Stepwise substitutions in a minibinder against a Lysobacter transposase

The target was a putative IS4/5 family transposase from Lysobacter sp. yr284, or possibly one domain of it, and the binder was a 69-residue minibinder.

Target sequence: MHRPIQMHGPLERQAEPRAAARTGADDEAGFVRLGDQEWAQFVEVARTVIHLRPAEEDNTRRFVEAVLTVMSGRRFWAQLPSERFGKWYLHHHRNLRWLERGVWLALAQREAFGSERSRQMIGFVERQRASLQRQRARRRARLLSKDG

Starting binder sequence: MSEIEKKMKAAAKIHKILEKKLGSAKEVKAFLKNPHKENPDLLKEVRKIIKENDMDFEDLMDQIFGPPQ

Co-folded model of the target and the binder:
């Protein structure tokens, strides 16, 4: 299937433009920011599933904000501003392990960020895992067509 | 560095090439929606890079945009 990603995503979805418009910084930047208490709640749950190194706390918080921004539909991966997040593909790649370890599902089951984000997390995991499965299937098909 | 990370770097490289040649995110999206019609020579360049990295065009779209909502 060669369809592009929905071009009417963040600009047309109910979740992002109206909520972002209530704060000028969020509206201009269009990305998720975690407050200290939200971050503490995240850490409490996530560390039951994956190691979180204290020396890397700022980098991990930035990574989580990047994923939540994509998860919310505010931006797709390549739209993450490099000034704030650096190389977007590093966050995309790091998230593969978080998907494998079930970090987002653990957060969603315990509702650490509230019910709306829990639903976003579940949907995000389902879409990402299905995408990875399709990528693997396409690769297998390409290898078989070469006949060695 | 994993094989998947190498593919993501290739997608990022392609995305930079598209931004540079097409000038805006809007034009990049238009090209990716219908590359045959928009710029067949650029599509050939893109296909060469994705084939070199054991990808196809759908893999590229998944890396740049993520899966559809």
């Amino acid at each position: 299937m060669h369809r592009p990603i929905q071009m009417h995503g963040p600009l047309e979805r109910q979740a992002e433009p109206r909520a972002a418009a209530r704060t000028g910084a969020d509206d201009e930047a269009g990305f998720v920011r975690l407050g200290d208490q939200e971050w503490a709640q995240f850490v409490e749950v996530a560390r039951t599933v994956i190691h979180l190194r204290p020396a890397e706390e700022d980098n991990t918080r930035r990574f989580v904000e990047a994923v939540l921004t994509v998860m919310s539909g505010r931006r797709f991966w390549a739209q993450l501003p490099s000034e704030r997040f650096g190389k977007w593909y590093l966050h995309h790649h790091r998230n593969l392990r978080w998907l494998e370890r079930g970090v987002w599902l653990a957060l969603a089951q315990r509702e650490a960020f509230g019910s709306e984000r829990s639903r976003q997390m579940i949907g995000f995991v389902e879409r990402q895992r299905a995408s990875l499965q399709r990528q693997r299937a396409r690769r297998r098909a390409r290898l078989l067509s070469k006949d060695g | 560095m994993s094989e998947i990370e190498k593919k993501m770097k290739a997608a990022a490289k392609i995305h930079k090439i598209l931004e540079k040649k097409l000038g805006s995110a809007k034009e990049v999206k238009a090209f990716l929606k219908n590359p045959h019609k928009e710029n067949p020579d650029l599509l050939k360049e893109v296909r060469k890079i994705i084939k070199e990295n054991d990808m196809d065009f759908e893999d590229l779209m998944d890396q740049i945009f993520g899966p559809p909502q």

The site was mostly helical. One part was rich in aromatic and nonpolar residues, including target Phe76, Trp77, Ala78, Trp88, Tyr89, His92, His93 and Leu96, and it met the binder's first helix and the end of its fourth. The other part was polar and positively charged, running from target Arg127 through Gln135 to Arg138, Arg139 and Arg142. These last three arginines formed salt bridges with an acidic stretch of the binder made up of Asp54, Asp56, Glu58, Asp59 and Asp62.

All structures and outcomes described here were predicted by computation, and none was measured in an experiment. Each mutant was built on and compared with the template, meaning the best design up to that point.

1. Binder Lys7, in the first helix, was changed to Trp. The lysine had sat close to the like charges of target Arg139 and Arg142. The mutant scored below the template and was dropped. Trp7 rested against target Gln135, but the binder shifted, and its Asp54 and Asp56 lost salt bridges to target Arg139 and Arg142, respectively. Accommodating the bulky ring may have cost more than removing the charge repulsion saved.

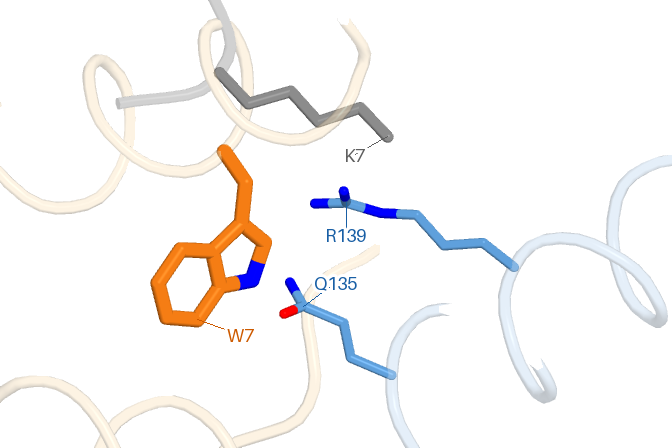
Lys7 to Trp, with the old side chain in gray, the new one in orange, and target Gln135 and Arg139 in blue. Only one of the repeated predictions is pictured each time, with dashes for its possible hydrogen bonds; the text follows the consensus of the predictions, so the two can differ.

2. The next substitution was Lys7 to Tyr, at the same position beside the target's arginines. Predicted affinity decreased sharply, and the template was kept. The calculation could not place this binder with confidence, so no contacts were available to explain the loss, although a poor fit for large aromatic rings would account for both mutants.

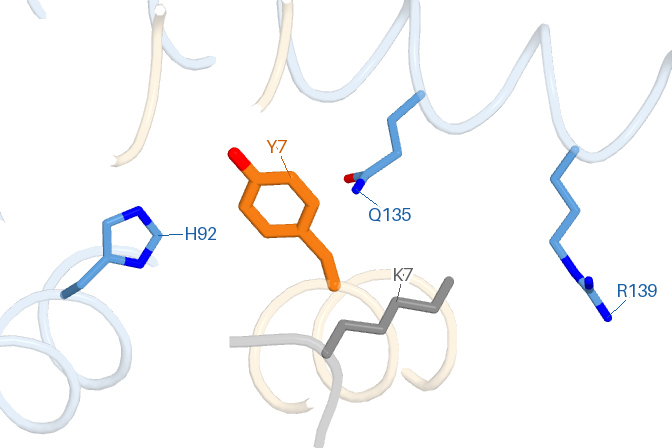
Lys7 to Tyr, shown with target His92, Gln135 and Arg139.

3. Ala12 to Ile enlarged a first-helix residue that lay against target Trp88 and Tyr89. The calculation disfavored it, and alanine stayed. Ile12 touched only Tyr89, while binder Met8 lost contact with target Leu96 and binder Gln63 lost its hydrogen bond to target Gln135. The space beside the two rings probably suited a methyl group better than a branched side chain.

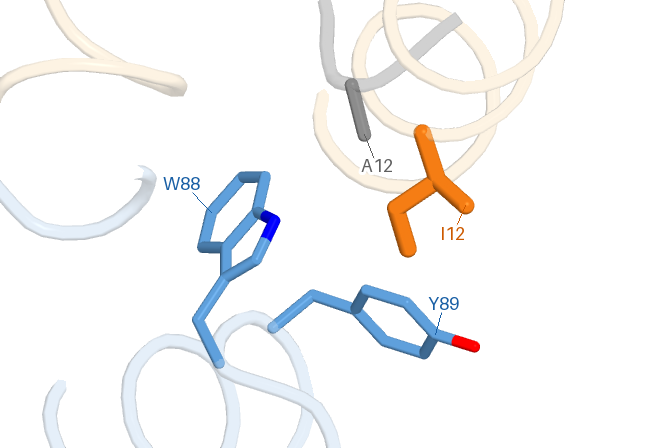
Ala12 to Ile, shown with target Trp88 and Tyr89.

4. Pro68 to Arg altered the binder's tail, where proline only grazed target Arg127 and Arg134. This mutant scored about level with the template and was not adopted. Arg68 made only marginal contact with Arg127. Nearby, binder Pro67 traded target Ser131 for Phe124, and binder Gln63 and Gln69 lost hydrogen bonds. Position 68 seemed too peripheral to matter much.

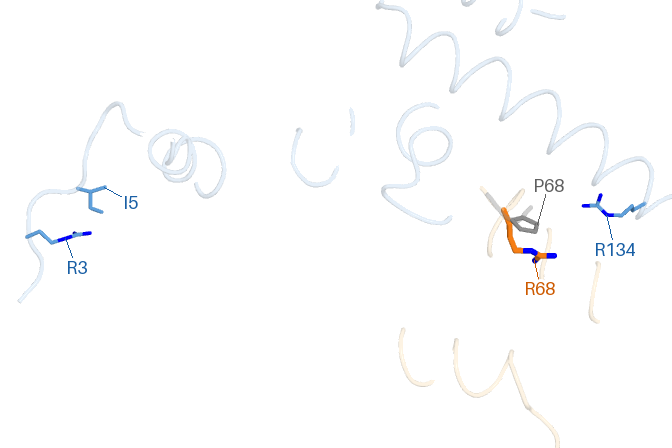
Pro68 to Arg, shown with target Arg3, Ile5 and Arg134.

5. Lys7 to Arg exchanged one positive side chain for another near target Arg139 and Arg142. Predicted affinity increased, and the mutant became the template. Arg7 still faced the like charge of Arg139 but now also packed against it. The flat guanidinium groups of arginines can stack despite their charge, and a flexible arginine may have found a contact that the stiffer aromatic residues could not.

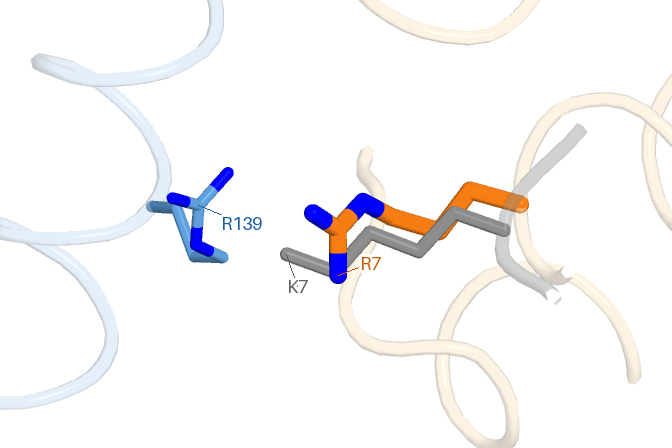
Lys7 to Arg, shown with target Arg139.

6. Met55 to Thr and Ile64 to Leu were made together. Met55, in a loop, had brushed target Arg142, while Ile64, in the fourth helix, had touched target Ala78 and shared a backbone hydrogen bond with it. The pair scored far below the template and was discarded. Thr55 met target Gln135, and Leu64 kept the backbone bond while contacting target Trp77, Trp88 and His92. However, the binder moved, and its Asp54 and Asp56 lost contacts with Arg142. That disturbance may have outweighed the new packing, though neither substitution could be blamed alone.

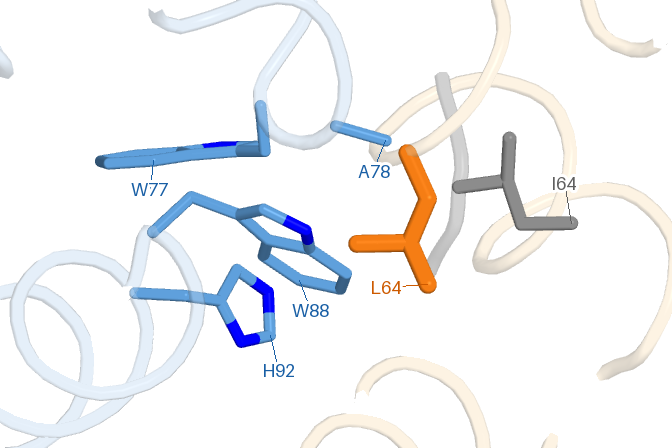
Ile64 to Leu, shown with target Trp77, Ala78, Trp88 and His92.

7. Lys29 to Gln changed a second-helix residue that had no consistent contact with the target. The substitution was disfavored and left behind. Gln29 came just within reach of target Phe76 and Gln79, while binder Asp54 and Asp56 lost packing against target Arg139 and Arg142. The faint new contacts apparently did not make up for those losses.

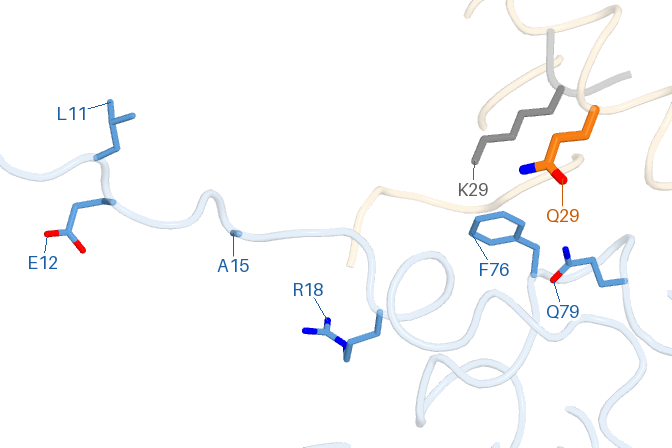
Lys29 to Gln, shown with target residues including Phe76 and Gln79.

8. Lys29 to Phe put an aromatic ring at the same unengaged position. Predicted affinity decreased, so lysine remained. Phe29 lay against target Phe76 and binder Glu3 gained a salt bridge to target Arg139, while binder Ser2 lost a hydrogen bond to target His93. These contacts did not clearly explain the decline.

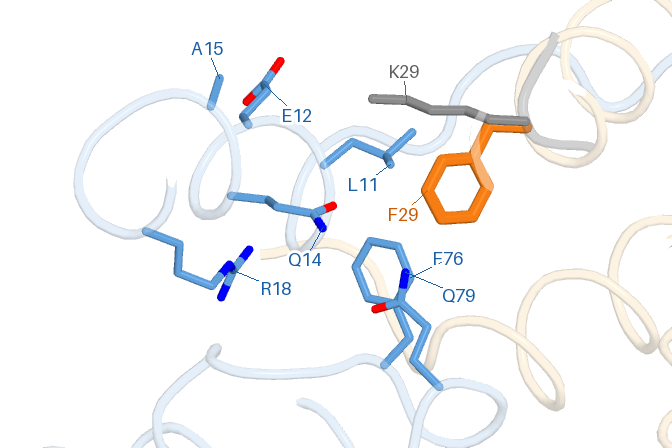
Lys29 to Phe, shown with target residues including Leu11, Phe76 and Gln79.

9. This mutant combined Ala12 to Asn with Gly66 to Val. Ala12 had nestled against target Trp88 and Tyr89, and Gly66, in the tail, had skimmed target Trp77 and Gln128. The calculation strongly disfavored the combination, and neither change was kept. Asn12 formed a hydrogen bond to Trp88 in place of the earlier packing, Val66 lightly touched target Phe76, and binder Pro67 came away from target Arg127. Crowding at position 12 or the loss of glycine's backbone freedom could have been responsible.

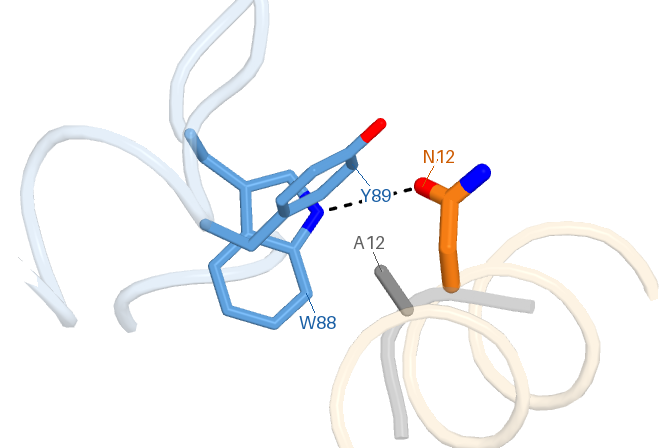
Ala12 to Asn, shown with target Trp88 and Tyr89.

10. Lys9 to Tyr replaced a first-helix residue that leaned on target Tyr89. The mutant scored far below the template and was set aside. Tyr9 hardly reached Tyr89, and the hydrogen bond from binder Ser2 to target His93 disappeared. Lysine can lay its slender chain and charged tip along an aromatic ring, an arrangement that tyrosine presumably could not copy.

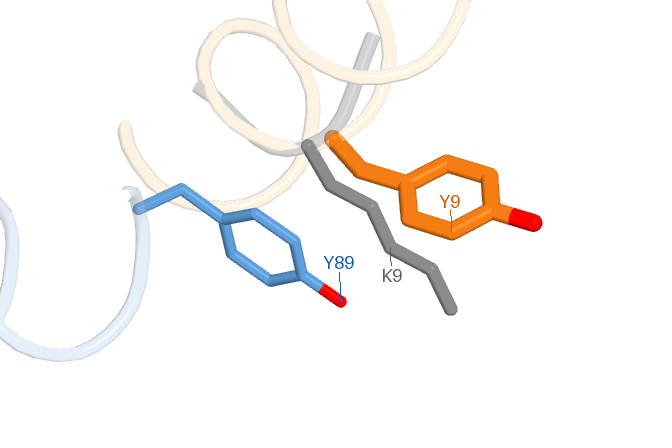
Lys9 to Tyr, shown with target Tyr89.

11. Ile4 to Thr placed a smaller, more polar residue near the start of the first helix, where isoleucine had contacted target Leu96. A large increase in predicted affinity made this the new template, now carrying Thr4 and Arg7. Thr4 packed against both Leu96 and target His93, although binder Ile64 lost its packing against target Ala78. A compact side chain with both a methyl and a hydroxyl group plausibly suited this boundary between a leucine and a polar histidine.

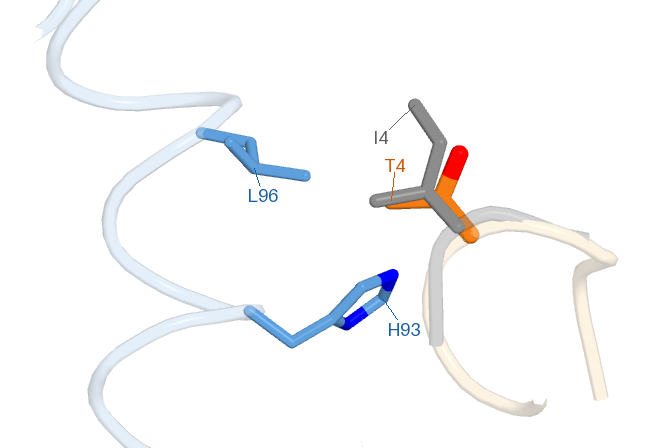
Ile4 to Thr, shown with target His93 and Leu96.

12. Phe65 to Trp enlarged the ring at the end of the fourth helix, which sat against target Phe76. The mutant scored below the template, and phenylalanine was retained. Trp65 still met Phe76, and its binder neighbors Gln63 and Ile64 regained contacts with target His92 and Ala78. The larger ring found no additional partner, but the contacts offered no clear cause for the loss.

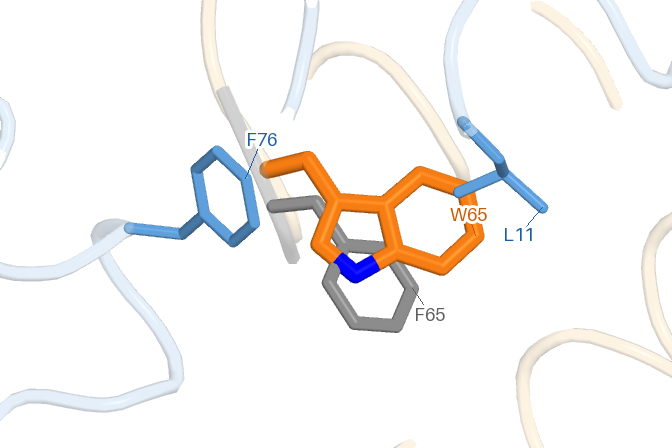
Phe65 to Trp, with the old binder laid onto the new pose, shown with target Leu11 and Phe76.

13. Lys9 to Leu offered target Tyr89 a purely nonpolar neighbor in place of the lysine that lay against it. Predicted affinity fell steeply, and the template stood. Leu9 still touched Tyr89, but binder Ser2 and Thr4 both lost their contacts with target His93, and hydrogen bonds along the fourth helix rearranged. Together with the tyrosine mutant, this suggested that lysine's charge or flexibility helped seat the first helix.

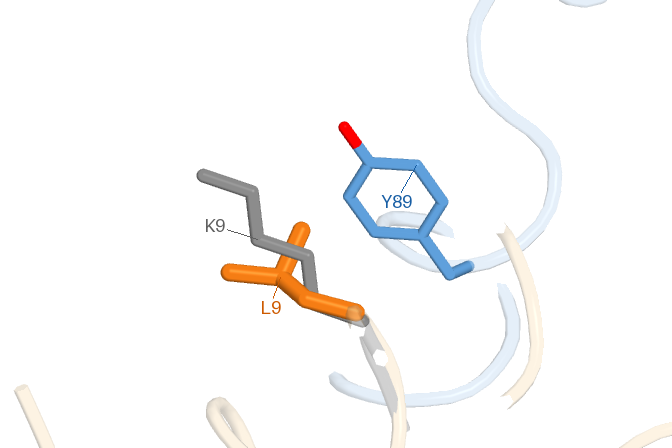
Lys9 to Leu, shown with target Tyr89.

14. Gln63 to Arg changed a fourth-helix residue that had formed a hydrogen bond to target Gln135. Predicted affinity was essentially unchanged, and the substitution was not carried forward. Arg63 gave up that bond, but packed against target His92 and bonded to it through the backbone. It also brought positive charge near target Arg139, so gains and penalties may have canceled.

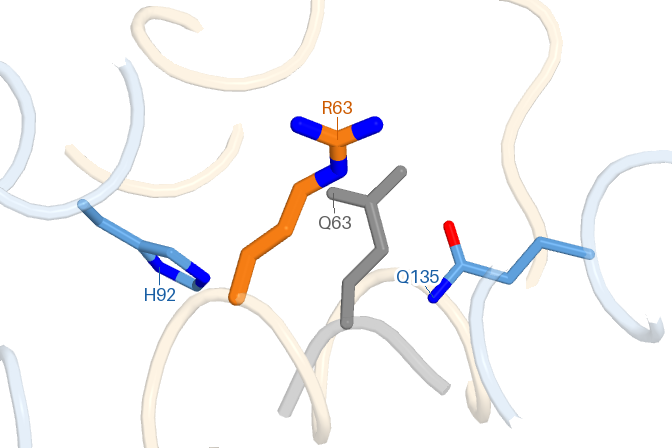
Gln63 to Arg, shown with target His92 and Gln135.

15. Met55 to Ala was paired with Ile64 to Trp. In the template, Met55 grazed target Arg142 and Ile64 shared a backbone hydrogen bond with target Ala78. The mutant was strongly disfavored and was dropped. Ala55 had no lasting contact, while Trp64 made backbone bonds with target Trp77 and Ala78 and packed against Ala78 and Trp88. Binder Asp54, however, lost its hold on target Arg139 and Arg142. As in the sixth mutant, extra packing in the aromatic region seemed to come at the expense of the arginine contacts, and the two substitutions could not be judged separately.

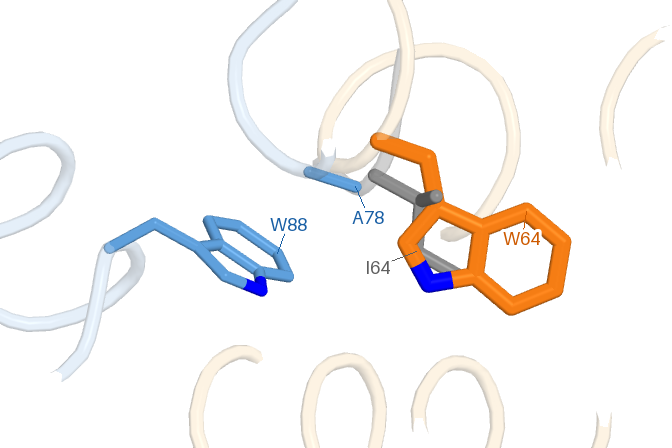
Ile64 to Trp, shown with target Ala78 and Trp88.

16. Ala25 to Asp was combined with Gln63 to Ile. Ala25, in the second helix, had lightly touched target Phe76 and Gln79, and Gln63 had bonded to target Gln135. The mutant scored above the template and replaced it. Asp25 formed a hydrogen bond to Gln79, while Ile63 lay against target Trp88 and made a backbone bond to target His92. Binder Lys29 also settled against Phe76, though binder Gln69 lost its bond to target Arg127. The gain could have come from the new polar contact, the nonpolar packing or both.

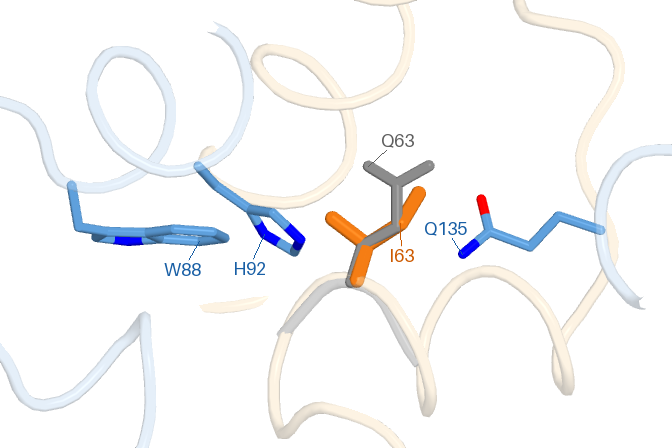
Gln63 to Ile, shown with target Trp88, His92 and Gln135.

This last template was the best design overall, carrying Ile4 to Thr, Lys7 to Arg, Ala25 to Asp and Gln63 to Ile. It scored far above the starting binder, and its interface was predicted with confidence.

Final binder sequence: MSETEKRMKAAAKIHKILEKKLGSDKEVKAFLKNPHKENPDLLKEVRKIIKENDMDFEDLMDIIFGPPQ

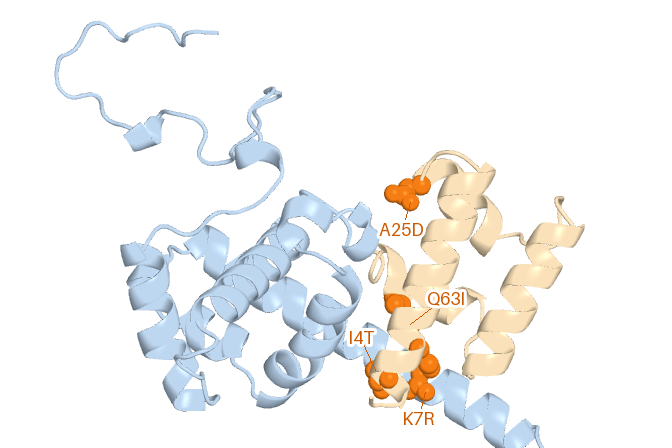
The whole final complex, with the target in pale blue, the binder in pale orange and the side chains that differ from the start as orange spheres.

Against target Trp88 through Leu96, the predictions favored a closely fitted first helix. This meant a compact threonine at binder position 4, lysine at 9 and a small alanine at 12, with Ser2, Glu5 and Met8 supplying further contacts. Arginine was preferred at position 7, despite the like charge of target Arg139. Elsewhere, the calculation favored binder Asp25 and Ile63 as a pair, facing target Gln79 and Trp88, and phenylalanine over tryptophan at 65, facing target Phe76.

On the charged side, the best design kept the salt bridges from binder Asp54, Asp56, Asp59 and Asp62 to target Arg138 and Arg142. These aspartates were never substituted, but several disfavored mutants lost contacts made by Asp54 or Asp56. The predictions argued against aromatic rings at binder positions 7 and 9, larger residues at 12, and the replacements tried for Lys9, Lys29 and the Met55 and Ile64 pair. Overall, they favored modest changes that added a contact while leaving both the aromatic and the arginine-rich parts of the site engaged.